The target is the thiol:disulfide interchange protein DsbD N-terminal domain-containing protein from Okeania.

Target sequence: MNIQTNLNKAFSFSLVALSATSLSFATITPVKVAFARPAQVKFQALVSPRLINKGMNGRWNLQWKVNGWLYKGRLKMDGNLGTMVVNVTGPNGRRVDAEQRMNMHPERNGYTLQGNRPTYPGRNAINLDYQADSFHVELDDSGNWSMKNCSDDSGCIPVKVTQINSGLTHRY

Starting minibinder: SRTEDELEISKRDEAEIRRLIRELEAEYARNSASGDADDQAEAAILAIYISRLRKDLRRTQQLIRRYKRELAQ

A model of the two together, with the target as the first chain:
């Protein structure tokens, strides 16, 4: 048994079981999750994997909401690989933070940006209180990045995407 | 290479996730067999965590297959 399991159980289960009752109840409306429609295939033919890898390089602020929970992601991409730190604030002020490795790959309609193995930020310790994020990414008709956060059992939620200026604006 | 490094990391992640699932499943079995209401509540939380880890395991395995294909090209 590794130390992460014991620490997470002793800390997370005690507090999560007692105070997360409202969190679990707040997120328990999964009836709609089974019916996400397949993405349109035609759009995938228009987007080059090389262009997507270069077009998303850099740093991005992402923001989305799920049932009153506010997610703020700070994404750093280098080609098709990246890292995202997410700060989550609940409707009652509860906070959850996670860090994920991110991988971008093409699919039939656009691209998937997939998080893997969420940990506590700055630590190599699995964060059981966070479920890995999956984003659907497309270029819209105006040439802007369109992003949705999609779950296995729920539909997709629109994501506000803002590019952070490159480091050479340093700072003036 | 960068892909070789990512494949190695992903294989280590897979092993860690499998180990954690085994540990939580053992705790689940103990708590779900108890007649104590607190142990039953713990089992319900463990089931949620195990479900999340199994999804992460599937995604990690898909990533490993993708990297192996990239290296074979």
């Amino acid at each position: 048994m590794n130390i992460q399991t014991n620490l997470n159980k002793a800390f997370s289960f005690s507090l999560v079981a007692l105070s997360a009752t409202s969190l679990s109840f707040a997120t328990i409306t999964p009836v709609k999750v089974a019916f996400a429609r397949p993405a349109q295939v035609k759009f995938q033919a228009l987007v080059s994997p090389r262009l997507i890898n270069k077009g998303m390089n850099g740093r991005w602020n992402l923001q989305w909401k799920v049932n009153g929970w506010l997610y703020k992601g700070r994404l750093k991409m280098d080609g098709n690989l990246g890292t995202m730190v997410v700060n989550v604030t609940g409707p009652n002020g509860r906070r959850v933070d996670a860090e994920q490795r991110m991988n971008m790959h093409p699919e039939r309609n656009g691209y998937t940006l997939q998080g893997n193995r969420p940990t506590y930020p700055g630590r190599n310790a699995i964060n059981l209180d966070y479920q890995a994020d999956s984003f659907h990414v497309e270029l819209d008709d105006s040439g802007n990045w369109s992003m949705k956060n999609c779950s296995d059992d729920s539909g997709c939620i629109p994501v506000k995407v803002t590019q952070i200026n490159s480091g050479l604006t340093h700072r003036y | 290479s960068r892909t070789e490094d990512e494949l190695e990391i992903s294989k280590r992640d897979e092993a860690e996730i499998r180990r954690l699932i085994r540990e939580l499943e053992a705790e689940y079995a103990r708590n779900s067999a108890s007649g104590d209401a607190d142990d039953q509540a713990e089992a319900a939380i463990l089931a949620i965590y195990i479900s999340r880890l199994r999804k992460d395991l599937r995604r990690t395995q898909q990533l490993i297959r993708r990297y192996k294909r990239e290296l074979a090209q």

All structures and outcomes here are computed predictions rather than measurements.

Round 1. Carrying R2E, at the start of helix 1, the binder probably binds far more weakly than its parent, the starting design. Binder R2 forms a salt bridge with target D78, hydrogen-bonds to its backbone and rests against target L81. Glutamate keeps only the L81 contact, and the binder shifts. Replacing an attractive charge pair with two acids is the likely cost, and the substitution is dropped.

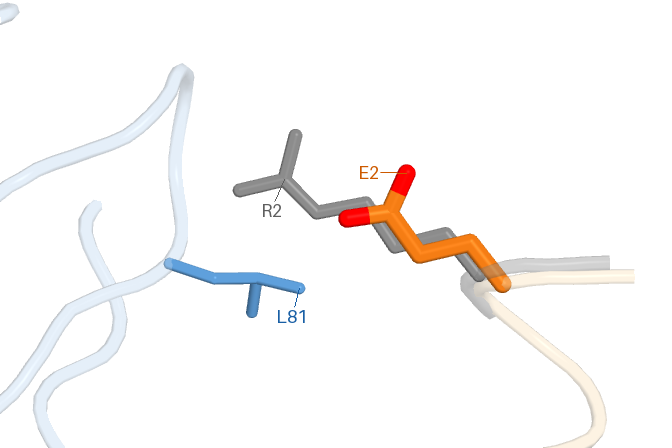
R2E near target L81, with the old binder laid onto the new pose, the old side chain gray, the new one orange and the target blue. These views use one predicted model apiece and draw its polar contacts as dashes; a bond that most other predictions lack is treated as absent in the text.

Round 2. Following N31L, in helix 1, the binder is predicted to bind about as strongly as before. Neither asparagine nor leucine makes a lasting contact with the target, so the added hydrophobic surface apparently finds no partner. The parent keeps N31.

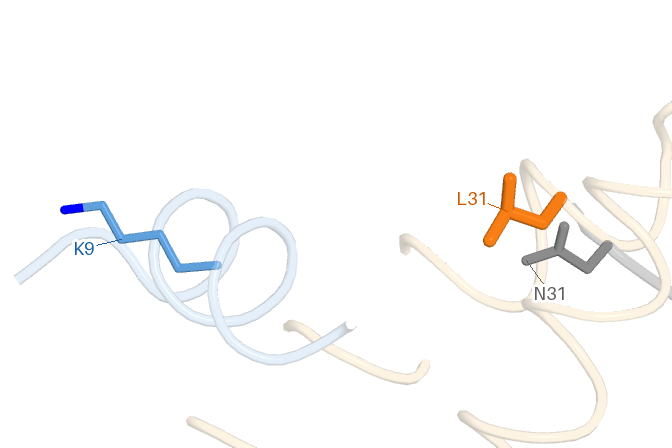
N31L, shown with target K9.

Round 3. I9L and D13E in helix 1, together with L46E in helix 2, leave predicted affinity greatly diminished. In the parent, D13 forms salt bridges with target R101 and R117, I9 grazes target R101, and L46 has no stable partner. The variant cannot be placed reliably on the target, so its contacts are unknown. A longer acid may fit poorly between the two arginines, but no one substitution can be blamed. All three are discarded.

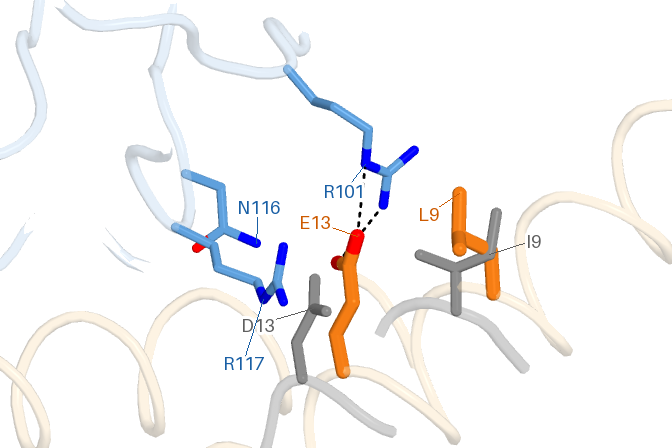
D13E and I9L, with target R101, N116 and R117.

Round 4. What K55Y, in helix 2, is expected to do to binding is improve it. The lysine only brushes target Q131, D152 and D153, whereas the tyrosine settles against Q131. A broad, rigid ring plausibly offers this loop a better surface than a flexible lysine does. The binder also shifts, and its R2 loses the salt bridge to target D78. K55Y enters the parent.

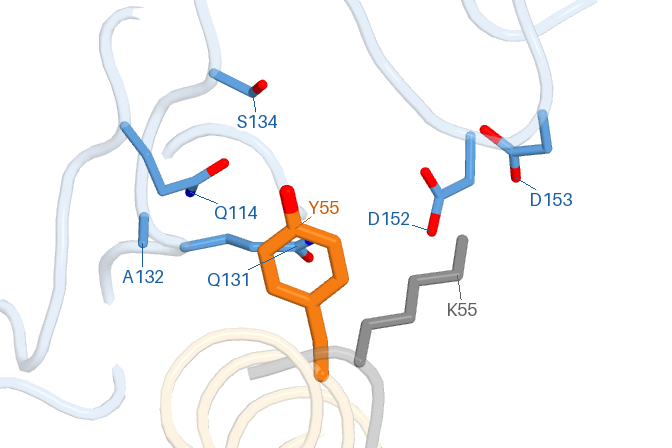
K55Y among target residues including Q131, D152 and D153.

Round 5. With Y49F, R59Y and R66S, all in helix 2, the design is probably a weaker binder than the parent. Binder F49 still lies against target L128 but lacks the hydroxyl to bond with target D129. Binder Y59 gives up arginine's salt bridge to target D152, while gaining a hydrogen bond to target H105 and contact with target N116. Binder S66 loses arginine's hold on H105. The lost polar contacts may outweigh the gains, though their separate costs are unknown. None of the three is kept.

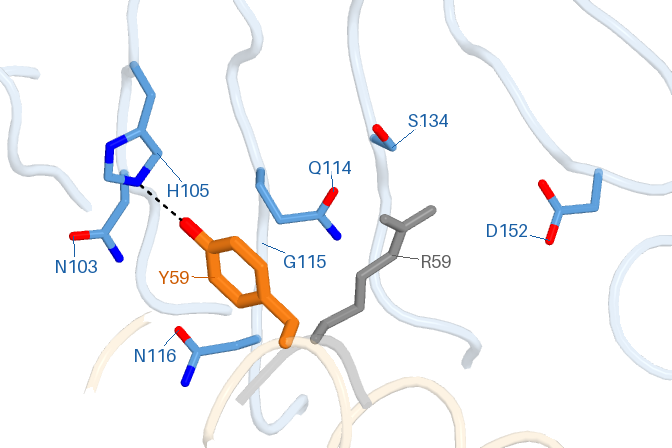
R59Y, with target residues including H105, Q114, N116 and D152.

Round 6. After Y49R, in helix 2, the binder is predicted to bind more strongly. Arginine preserves the packing against target L128 and turns the hydrogen bond with target D129 into a salt bridge. Its aliphatic stem and charged tip seem well matched to a loop where a hydrophobic residue adjoins an acid. Binder R52 also gains contact with target Q131. Y49R joins K55Y in the parent.

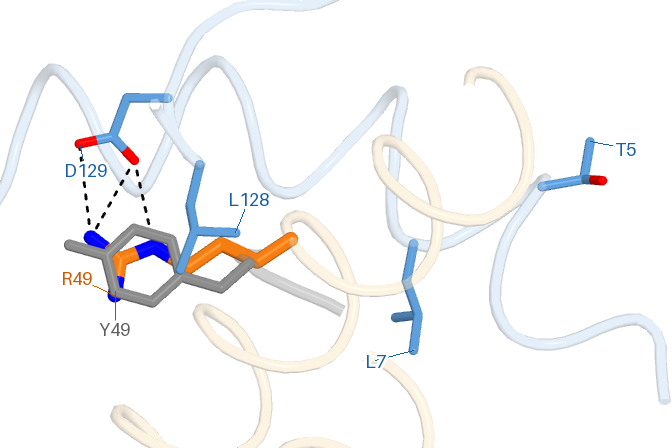
Y49R, with target T5, L7, L128 and D129.

Round 7. R2E, now made on this parent, leaves computed affinity about where it was. Glutamate again keeps the contact with target L81 and loses the hydrogen bond to the backbone of target D78. This time, however, the arginine has no salt bridge to lose, which may explain the contrast with round 1. The cost of a substitution depends on the design that receives it. The parent is unchanged.

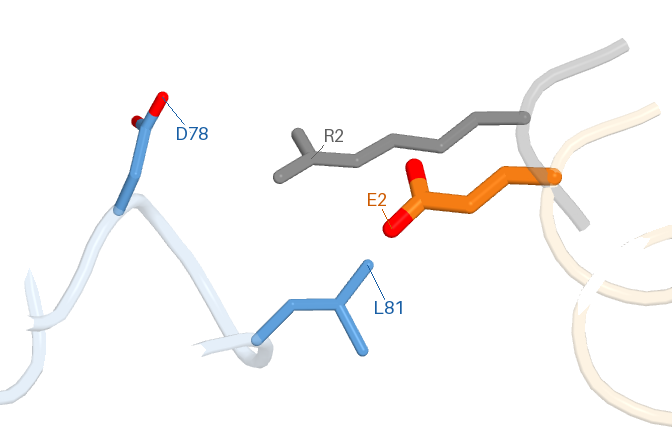
R2E, with target D78 and L81.

Round 8. The predicted effect of E16F, in helix 1, is to reduce binding sharply. Binder E16 both pairs with target R117 and leans on target I126. Phenylalanine retains the I126 contact but offers the arginine no countercharge, which is the likely problem. A new salt bridge between binder R58 and target D152 evidently does not compensate, and E16 stays.

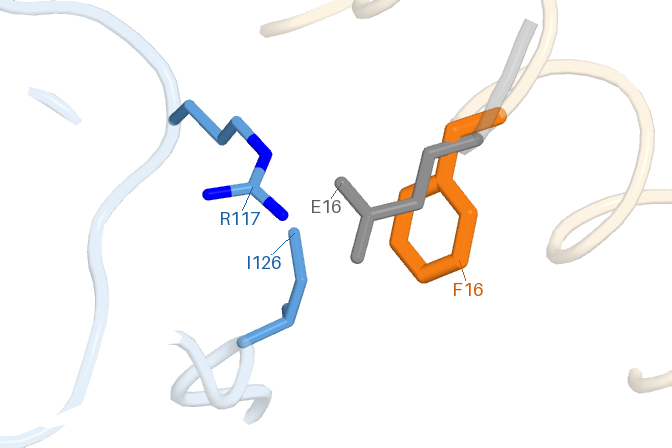
E16F, with target R117 and I126.

Round 9. Carrying S10N, in helix 1, the binder probably binds no differently from the parent. A glancing contact with target R101 gives way to an equally faint one with target N116. Binder E6 also loses its salt bridge to R101, suggesting that this pair is dispensable here. S10N is not carried forward.

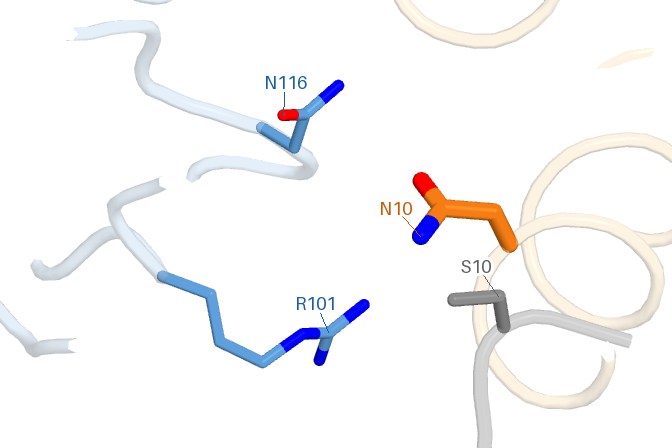
S10N, with target R101 and N116.

Round 10. Following I45T, in helix 2, modelled binding is about as strong as before. Neither side chain engages the target steadily, so a smaller, more polar residue seems to matter little. The parent keeps I45.

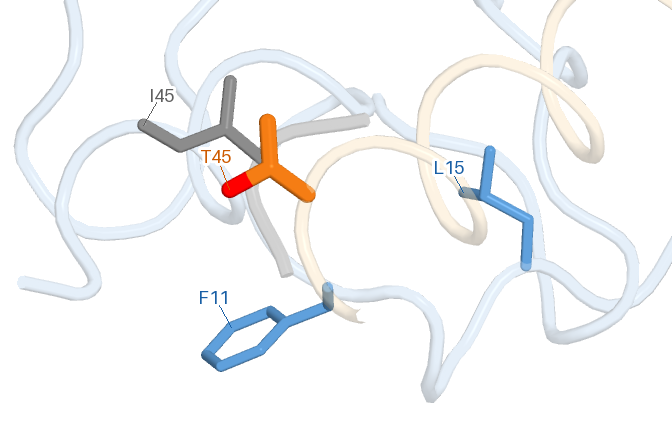
I45T, with target F11 and L15.

Round 11. With A41G, also in helix 2, predicted affinity is retained. The position has no lasting target contact before or after. Glycine generally makes a helix less stable, but no binding penalty is apparent here. The parent keeps A41.

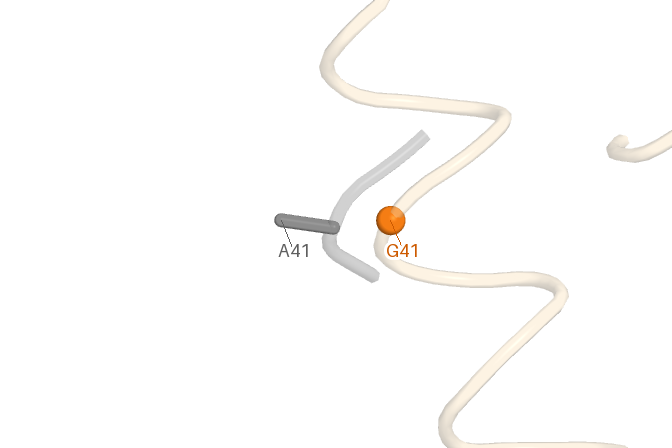
A41G, with no target residue near enough to be drawn.

Round 12. What E16Y is expected to do to binding is reduce it. Tyrosine on helix 1 packs against both target R117 and I126, but the salt bridge to R117 is gone. Contact with the arginine may be why tyrosine costs less than phenylalanine. Since both rings fall short of glutamate, charge appears to matter more here than bulk. E16 stays.

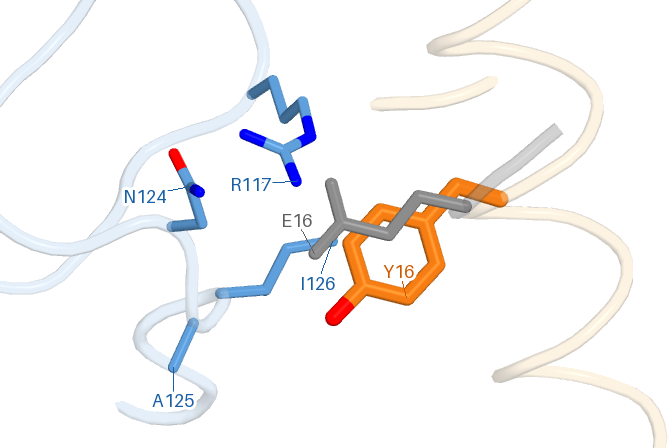
E16Y, with target R117, N124, A125 and I126.

Round 13. Bearing R2P, the binder is probably on a par with the parent in binding. Proline loses the contacts with target D78 and L81. In the shifted pose, binder R59 pairs with target D152 and binder R66 hydrogen-bonds to target H105. These gains may offset the losses, or position 2 may simply contribute little in this parent. R2P is not kept.

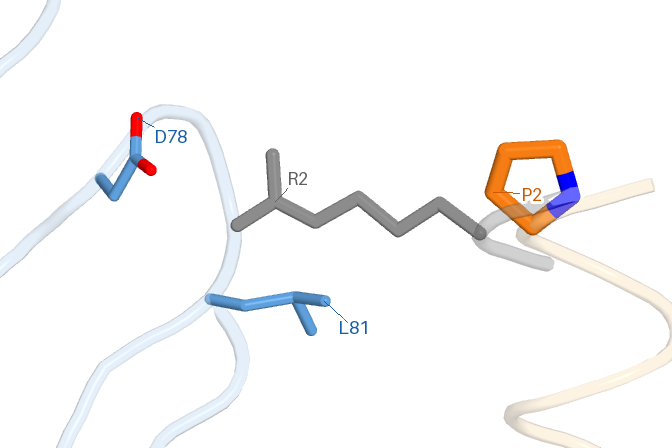
R2P, with target D78 and L81.

Round 14. Following R2E, E6Q and I17Y, all in helix 1, the binder is predicted to bind more strongly. Binder E2 keeps contact with target L81 but loses the bond to the backbone of target D78. Binder Q6 also stays against L81, exchanging a salt bridge with target R101 for a hydrogen bond to target N103. Where binder I17 scarcely reaches target I126, Y17 packs against it and hydrogen-bonds to the backbone of target R117. On helix 2, Y55 gains packing and a backbone hydrogen bond with target D152.

The longer reach of Y17 is an attractive explanation, especially as R2E alone changes little in this parent. However, neither I17Y nor E6Q is tested alone, so the credit belongs to the set. All three enter the parent.

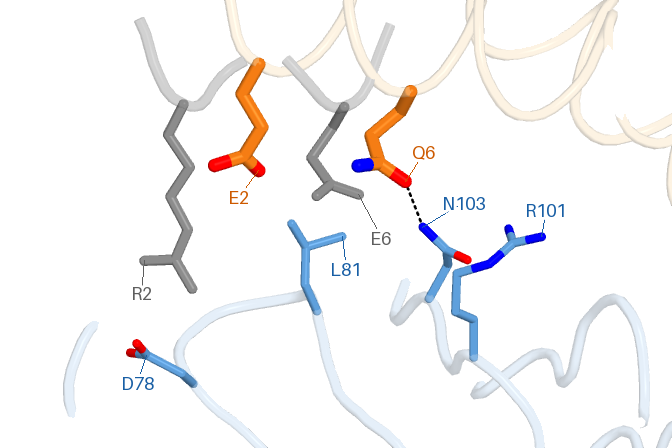
E6Q and R2E, with target D78, L81, R101 and N103.

Round 15. S51T, in helix 2, leaves computed affinity essentially unchanged. Threonine adds a methyl group at a position where neither residue holds a contact with the target. The parent keeps S51.

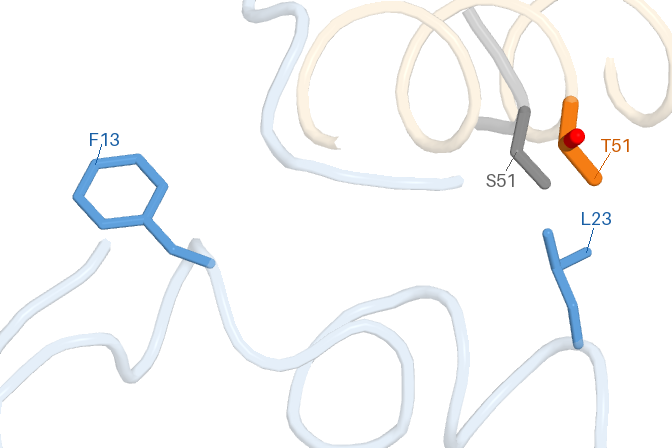
S51T, with target F13 and L23.

Round 16. The modelled effect of D56Y, in helix 2, is to reduce binding greatly. The aspartate sits against target Q131 and A132 and hydrogen-bonds to the A132 backbone. Tyrosine touches target P118 and A132 and bonds to the backbone of target Y130 and A132, so its own contacts do not explain the loss. Elsewhere, binder D13, L24 and R52 lose packing against target R117, L128 and D129, respectively. The bulky ring may be displacing the rest of the interface. D56 stays.

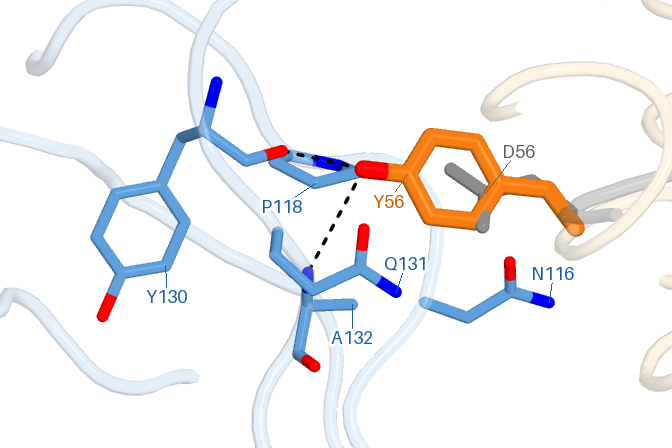
D56Y, with target residues including P118, Y130, Q131 and A132.

Round 17. Carrying Y55N, in helix 2, the binder probably binds about as well as the parent. Asparagine gives up the contacts with target D152, but stays against target Q131 and adds a hydrogen bond to it. This refines the lesson of round 4: engaging Q131 may matter more than having a ring. The parent keeps Y55.

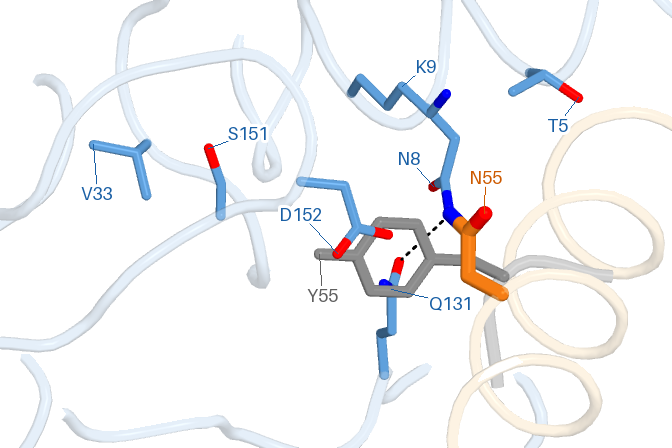
Y55N, with target residues including Q131, S151 and D152.

The best design is the one from round 14. It carries R2E, E6Q, I17Y, Y49R and K55Y, and is predicted to bind far more strongly than the starting design.

Final sequence: SETEDQLEISKRDEAEYRRLIRELEAEYARNSASGDADDQAEAAILAIRISRLRYDLRRTQQLIRRYKRELAQ

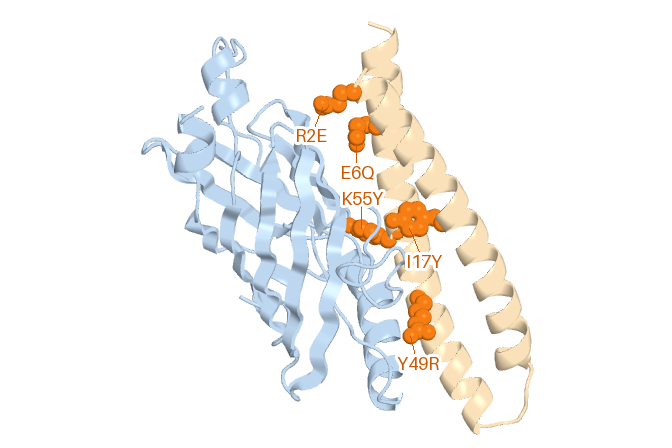
The final complex, with the target pale blue, the binder pale orange and the side chains that differ from the start as orange spheres.

On binder helix 1, the predictions favor acids facing the target's arginines: D13 pairs with target R101 and R117, and E16 with R117. Binder Y17 and L20 cover target I126, while binder Q6 bonds to target N103, although Y17 and Q6 are supported only as part of a combination. Binder position 2 appears tolerant once its salt bridge to target D78 is gone.

On binder helix 2, they favor arginine at 49 for target L128 and D129, tyrosine or asparagine at 55 for target Q131, and the compact aspartate at 56. Binder L53 and, from helix 1, L24 add hydrophobic contact with L128. Further along, binder R58 and R59 pair with target D152, and binder R66 meets target H105 and E107.

The predictions argue against aromatic rings at binder positions 16 and 56, against removing the polar contacts of 49, 59 and 66 together, and against combining I9L, D13E and L46E. The substitutions tried at binder positions 10, 31, 41, 45 and 51, which have little or no contact with the target, bring no expected gain.